User: The target is a 4a-hydroxytetrahydrobiopterin dehydratase from a Flavobacteriaceae bacterium: MTLYTSNTYAIALEEAAEHWHWLNGALNAEFLFLDFKEAFAFMQQVANLAENHQHHPDWQNIYNKVQIRLHTHDQKAVTDLDIELAKSISALYEKLISAKI

The starting design is this nanobody: QVQLQESGGGLVQAGGSLRLSCAASGTDFSINAVGWYRQAPGKERELVAGITPLGRKVYADSVKGRFTISRDNAKNTVYLQMNSLKPEDTAVYYCAVLEISIGPHGGMKFYWGQGTQVTVSS

Here is the predicted structure of the unmutated complex.
Amino acid sequence: MTLYTSNTYAIALEEAAEHWHWLNGALNAEFLFLDFKEAFAFMQQVANLAENHQHHPDWQNIYNKVQIRLHTHDQKAVTDLDIELAKSISALYEKLISAKI
Amino acid sequence: QVQLQESGGGLVQAGGSLRLSCAASGTDFSINAVGWYRQAPGKERELVAGITPLGRKVYADSVKGRFTISRDNAKNTVYLQMNSLKPEDTAVYYCAVLEISIGPHGGMKFYWGQGTQVTVSS
Repeated sequence: MTLYTSNTYAIALEEAAEHWHWLNGALNAEFLFLDFKEAFAFMQQVANLAENHQHHPDWQNIYNKVQIRLHTHDQKAVTDLDIELAKSISALYEKLISAKI
Repeated sequence: QVQLQESGGGLVQAGGSLRLSCAASGTDFSINAVGWYRQAPGKERELVAGITPLGRKVYADSVKGRFTISRDNAKNTVYLQMNSLKPEDTAVYYCAVLEISIGPHGGMKFYWGQGTQVTVSS
């Protein structure tokens, strides 16, 4: 299990690094949607990803906005679990946005 | 204040090529989804190609393999390379950006350019 820092997380995220930033020892992202229903549908799909990864986010939803924070609690760090889930979430968002075009 | 300006349209023989450009101000193509649409006389406007902030590209089936969308974030510009043009590609081509606003009245908003005419003769 690799531990990441504020200097190493972005390289590991590859193109997903455009969505995520380092704040207080965690990966943070904000995703915007057409309306509340689309934001909630996204969260349902992220829940499926989290179950498949066996790793779960700290998150909240405000209208058409979903804010997600990822870290590995028992390691008090960002790990491969956070990186892999972040990449999956970013890929999901990109697919949804591409369908709205 | 979003402004999109298309260029590169014109008259071309079937089998030829054109490259369309769309330069933007008042919006950031690196963080928004951008697309090329076209509208032929008597038809509805249709998506031709789109590109997402992370570079995912989508194409209409009728243009796959012939058209390529690309983006230059430093110039805030998106391109459509159109090869092997056919008379049925004749249309006004529009650049569009999809921006999403925050809040209880938030939503999706498209901003459109003025369009550039592409005419493909046989």

How does it sit on the target?

Model: The prediction gives it no reliable placement. All structures and outcomes here are computed, with each effect judged by how a model rates the interface, and none is measured. Each design is compared with the parent, the best one so far. Numbering runs sequentially along each chain, without an antibody scheme.

User: What does L54->F in the binder's CDR2 do?

Model: It makes a poorer predicted binder. Neither the leucine nor the larger aromatic version settles on the target, so there are no dependable contacts to explain the drop. L54 stays.

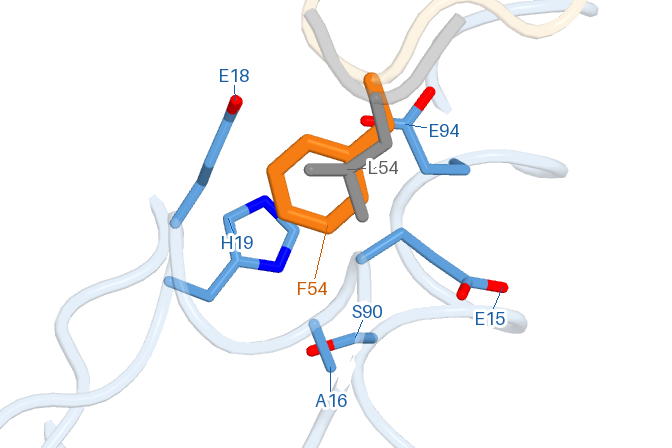
L54->F near target E15, E18, H19 and E94, with the old side chain gray, the new one orange and target residues blue. Throughout, dashed lines are the polar contacts of just the one model drawn; a bond that most other predictions lack is treated as absent in the text.

User: And S101->G/F110->R, both in CDR3?

Model: This design is predicted to bind much more tightly and becomes the parent. A defined pose appears, with binder G101 brushing target L32, F33 and N64, and binder R110 hydrogen bonding to the backbone of target K100. Glycine may let the loop bend closer, and arginine offers hydrogen bond donors that phenylalanine's ring lacks, but neither swap can be credited alone.

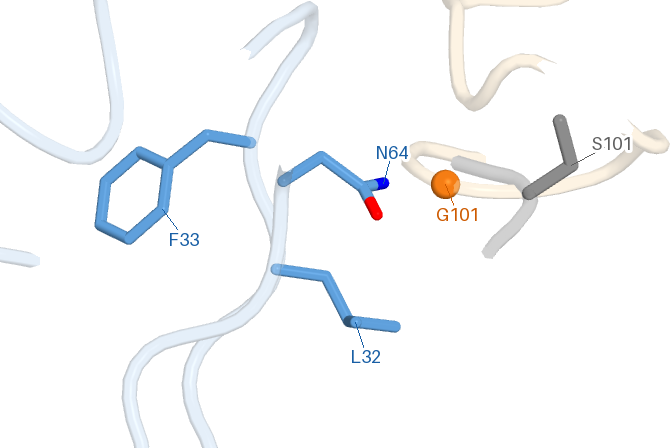
S101->G beside target L32, F33 and N64.

User: What about G35->N in CDR1 with G101->N in CDR3?

Model: Predicted binding is far weaker. In the parent, G35 grazes target I101, and G101 lies lightly against target L32, F33 and N64. With two asparagines, the pose becomes uncertain. Either site may lack room for a side chain, and both glycines are kept.

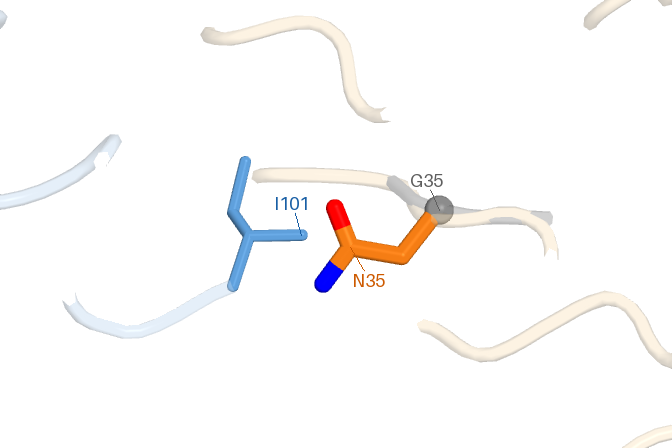
G35->N near target I101, with the variant laid onto the parent's pose.

User: How does P53->G in CDR2 fare?

Model: It is a better predicted binder and is carried forward. The proline only skims target E94 and I97, and the glycine skims just E94, so added contact doesn't explain the gain. Removing proline's rigid ring may let neighboring CDR2 residues settle against the target helix.

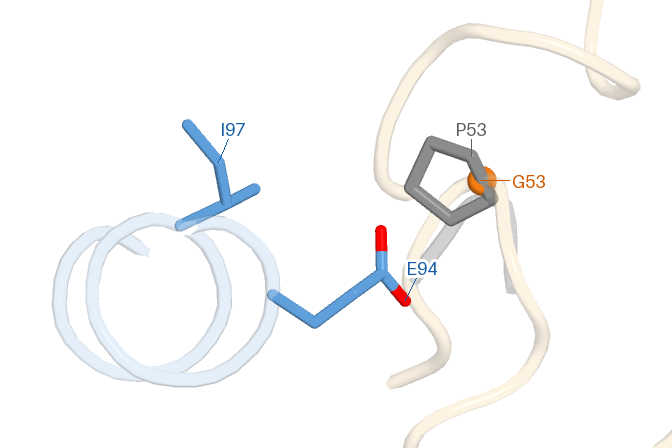
P53->G beside target E94 and I97.

User: What happens with R110->W in CDR3?

Model: The design is predicted to bind much more weakly. Arginine's hydrogen bond to the backbone of target K100 disappears along with any reliable pose. A long, flexible donor seems to suit this spot better than a bulky aromatic ring, so R110 remains.

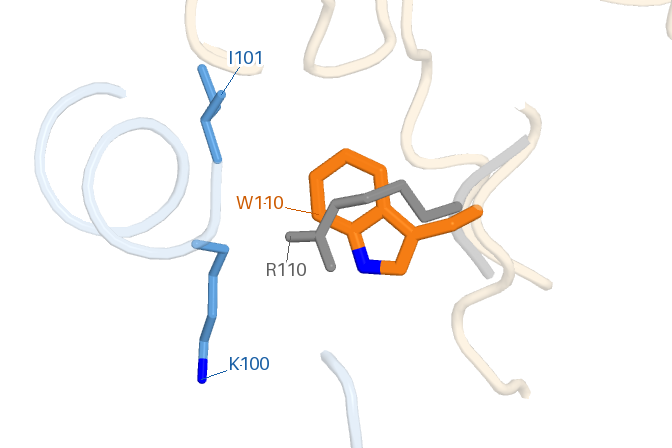
R110->W near target K100 and I101, with the variant laid onto the parent's pose.

User: And G106->Y in the same loop?

Model: Predicted binding is essentially unchanged. The glycine makes glancing contact with target F33, L34 and N64, while the tyrosine rests against N64. The ring is accommodated but brings no net benefit, and the parent keeps its glycine.

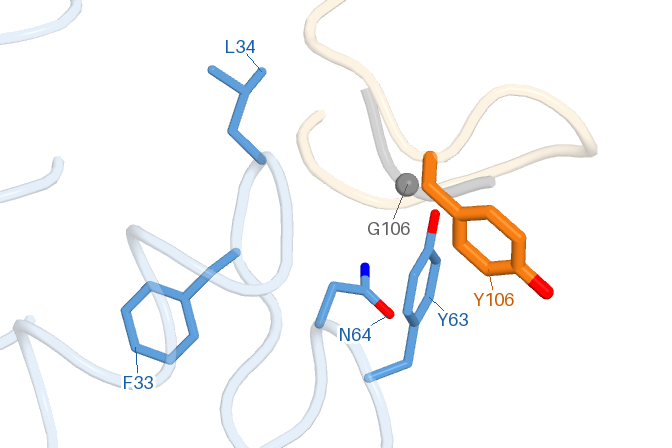
G106->Y beside target F33, L34, Y63 and N64.

User: What does I100->L/G101->D do to CDR3?

Model: It gives a far poorer predicted binder. Binder I100 packs against target F33 and K100, whereas leucine only grazes target Y93. The backbone of binder G101 hydrogen bonds to target N64 in this parent, whereas aspartate merely brushes target L32. Different branching at one position or an added charged side chain at the other could displace the loop. Neither swap is retained.

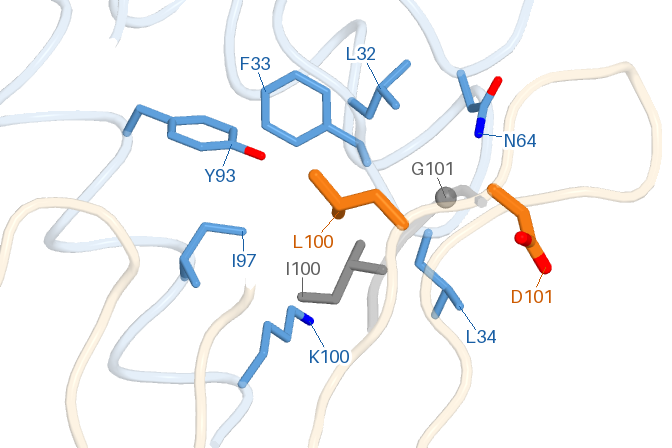
I100->L/G101->D among target L32, F33, N64, Y93 and K100.

User: How about L54->K in CDR2 with L98->Q in CDR3?

Model: The pair is predicted to bind far more weakly. Binder L54 nestles among target E15, E18, H19 and E94, with a backbone hydrogen bond to E94, and binder L98 lies against target K100. The variant has no dependable pose. Both swaps make a hydrophobic contact residue polar, so either could be responsible, and the leucines stay.

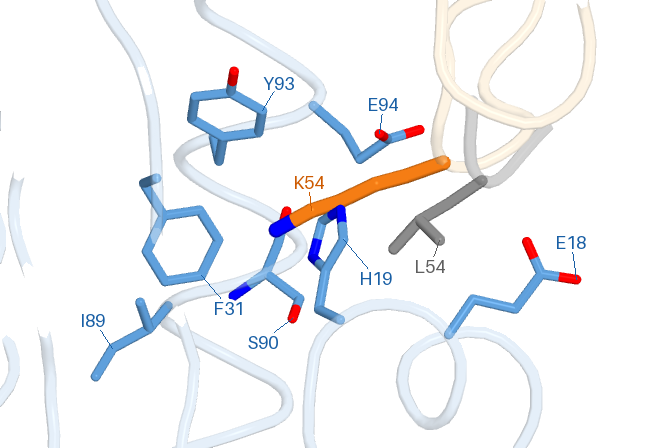
L54->K near target E18, H19, Y93 and E94, with the variant laid onto the parent's pose.

User: What comes of T52->Q in CDR2?

Model: A much poorer predicted binder. The threonine hydrogen bonds to target E94 and packs against target I97 and S98, making use of both its hydroxyl and its methyl group. With glutamine, the nanobody docks differently and the new side chain bonds to the backbone of target I101. It is probably too long for threonine's place on the helix. T52 is kept.

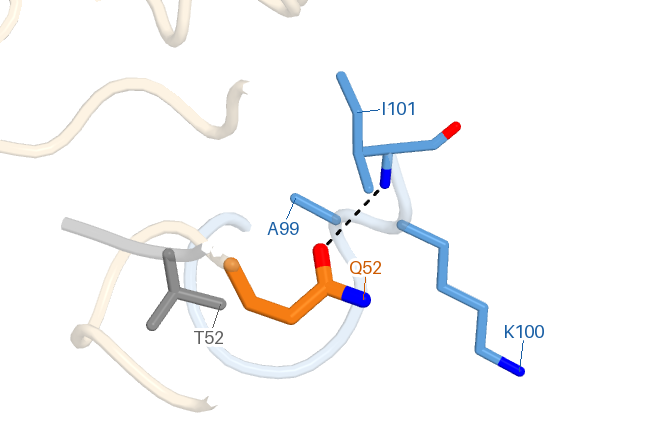
T52->Q near target A99, K100 and I101, with the parent laid onto the new pose.

User: And L54->R by itself?

Model: Predicted binding becomes much weaker. Leucine's contacts with target E15, E18, H19 and E94 give way to an uncertain placement. Three nearby glutamates might seem to invite a positive charge, but their side chains also have nonpolar stems, and a compact hydrophobic residue may fit among these better. The parent stands.

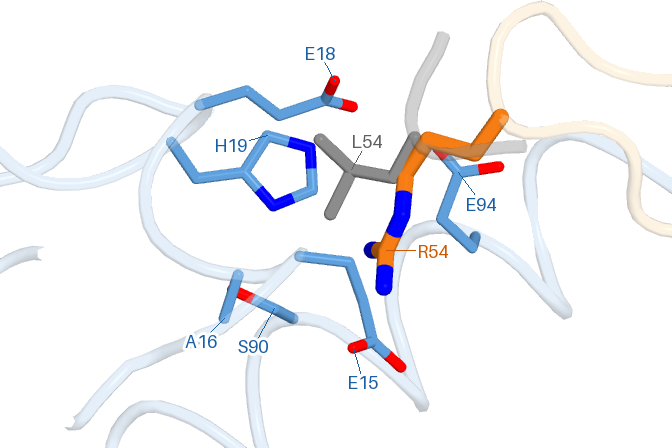
L54->R near target E15, E18, H19 and E94.

User: What about G53->S/R56->Y in CDR2?

Model: This design is predicted to bind far more weakly. Serine adds a faint touch on target H19 to glycine's on E94. Binder R56 packs against target E94, K95 and S98 and hydrogen bonds to S98, while tyrosine keeps only the S98 packing. The cost could come from that reduced contact or from serine restricting the turn, and both swaps are dropped.

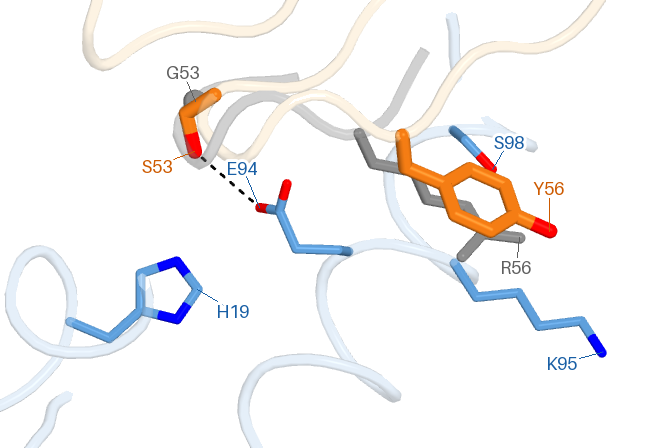
G53->S/R56->Y beside target H19, E94, K95 and S98.

User: How does G106->I in CDR3 compare?

Model: It is a far poorer predicted binder. Of glycine's light contacts with target F33, L34 and N64, isoleucine retains only N64, and binder I100 also loses its packing on target F33. Size alone is an unlikely cause, since tyrosine is tolerated. Branching next to the backbone may distort the loop, so G106 stays.

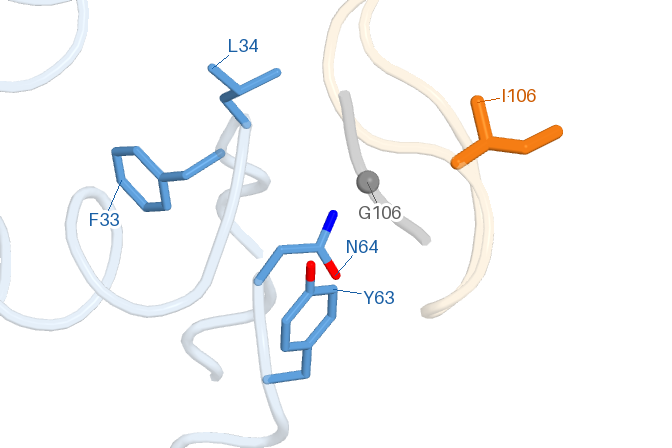
G106->I beside target F33, L34, Y63 and N64.

User: What does L54->G do?

Model: The design is predicted to bind much more weakly. Without the side chain that sits among target E15, E18, H19 and E94, no reliable pose forms. Together with the arginine result, this suggests that the site needs filling and that leucine's shape and nonpolar character suit it. L54 remains.

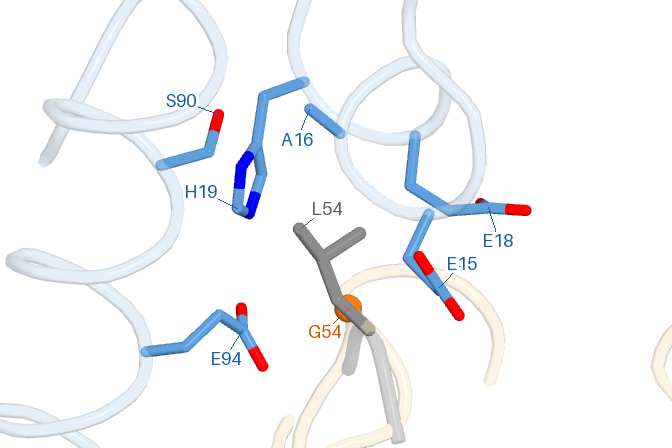
L54->G near target E15, E18, H19 and E94.

User: And G55->K, next door?

Model: That is a poorer predicted binder. Glycine and lysine both just graze target E94. New contacts appear in CDR3, where binder I102 packs on target L32, binder G103 makes a backbone hydrogen bond to target N64, and binder P104 meets target Y63. These don't explain the decline, though the CDR2 turn may prefer a flexible glycine. The parent is unchanged.

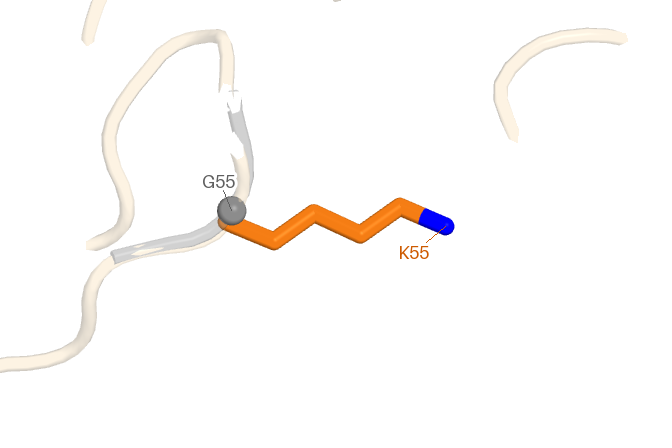
G55->K, with no target residue close enough to be drawn.

User: What happens with G106->S in CDR3?

Model: Predicted binding is weaker. Serine holds no consistent contact with the target, whereas glycine brushes target F33, L34 and N64. Perhaps any side chain here costs some loop freedom, which tyrosine repays by packing on N64 while serine and isoleucine do not. Glycine is retained.

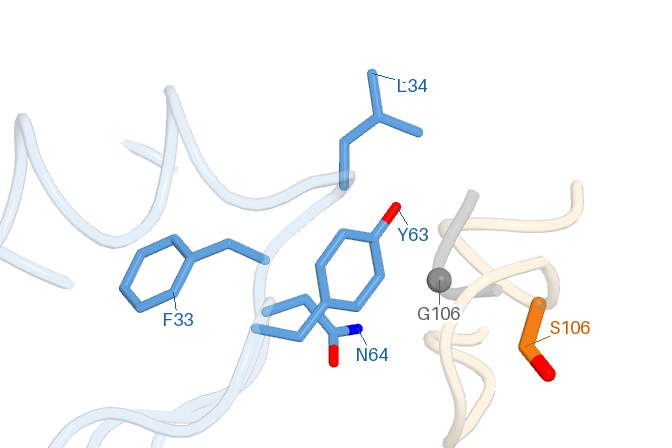
G106->S beside target F33, L34, Y63 and N64.

User: How about R56->L in CDR2?

Model: It is predicted to bind more tightly and becomes the parent. Leucine still packs on target E94 and S98, though it gives up arginine's contact with K95 and hydrogen bond to S98. That bond is evidently dispensable. Leucine may cover the helix more snugly, or it may help to remove a positive charge beside target K95.

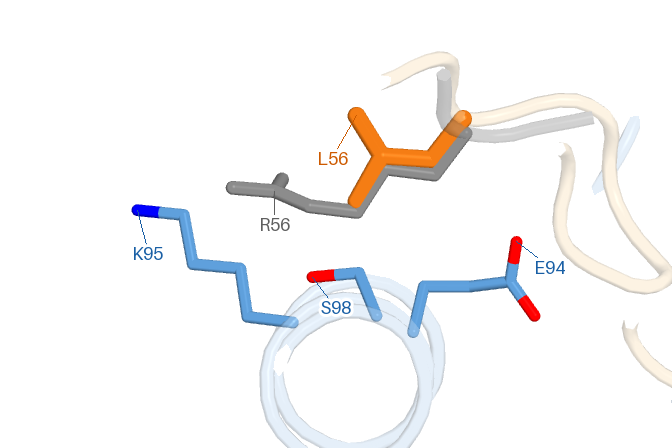
R56->L beside target E94, K95 and S98.

User: And A33->I in CDR1 with L54->K in CDR2?

Model: Together they make a much poorer predicted binder. Binder A33 packs on target I101, and L54 sits among target E15, E18, H19 and E94, but the variant has no trustworthy pose. Isoleucine could crowd I101, and lysine could share arginine's apparent mismatch at position 54. The two effects can't be separated, and neither swap is kept.

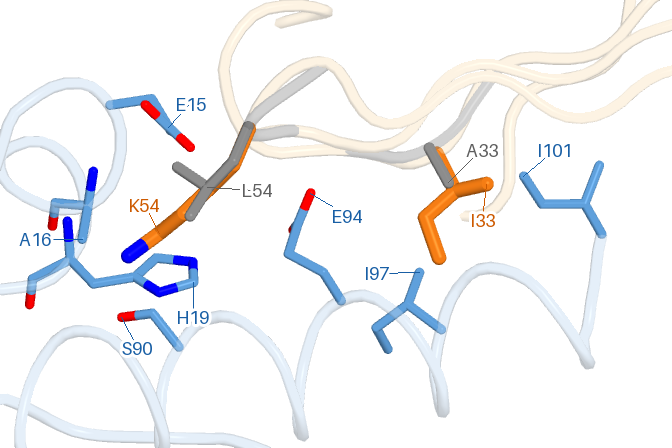
A33->I/L54->K near target E15, H19, E94 and I101, with the variant laid onto the parent's pose.

User: Which design is best overall?

Model: The one carrying P53->G/R56->L/S101->G/F110->R, a far better predicted binder than the start, with a confidently modelled interface: QVQLQESGGGLVQAGGSLRLSCAASGTDFSINAVGWYRQAPGKERELVAGITGLGLKVYADSVKGRFTISRDNAKNTVYLQMNSLKPEDTAVYYCAVLEIGIGPHGGMKRYWGQGTQVTVSS

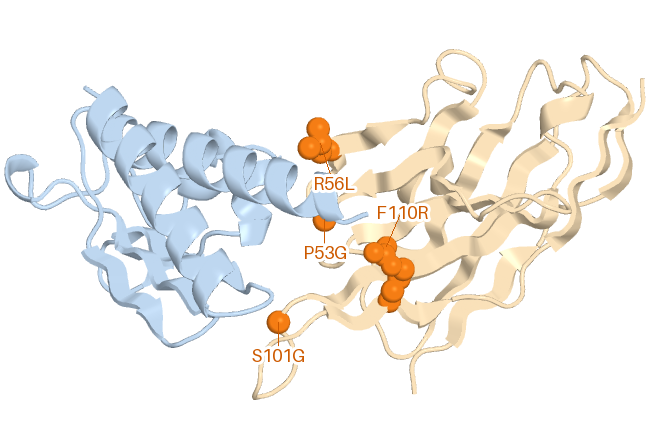
The whole final complex, with the target pale blue, the binder pale orange and the side chains that differ from the start as orange spheres.

User: What does this target want from a binder?

Model: The predictions favor a CDR2 that fits closely against the target's helices. Binder T52 supplies a short hydrogen bonding side chain for target E94 and packs on I97 and S98. Binder L54 fills the space among target E15, E18, H19 and E94, and binder L56 covers E94 and S98. Compact aliphatic side chains suit those two positions, with glycines at 53 and 55.

Near the target's C-terminus, they favor nonpolar packing with a polar anchor. Binder A33 and framework residues Y37 and L47 surround target I101. Binder L98, I100 and M108 lie against target K100, with I100 also reaching target F33, while R110 hydrogen bonds to the K100 backbone. Of these binder positions, only 110 has a swap tested alone.

The target's loops are met by the CDR3 backbone, with hydrogen bonds from binder G101 to target N64, H105 to target Y63, and G107 to target L34. Glycine is favored at binder position 101, and glycine or tyrosine at 106.

The predictions disfavor arginine or glycine at binder position 54, glutamine at 52, lysine at 55, isoleucine or serine at 106, and tryptophan at 110. Even beside the target's glutamates, they favor a close nonpolar fit over added positive charge.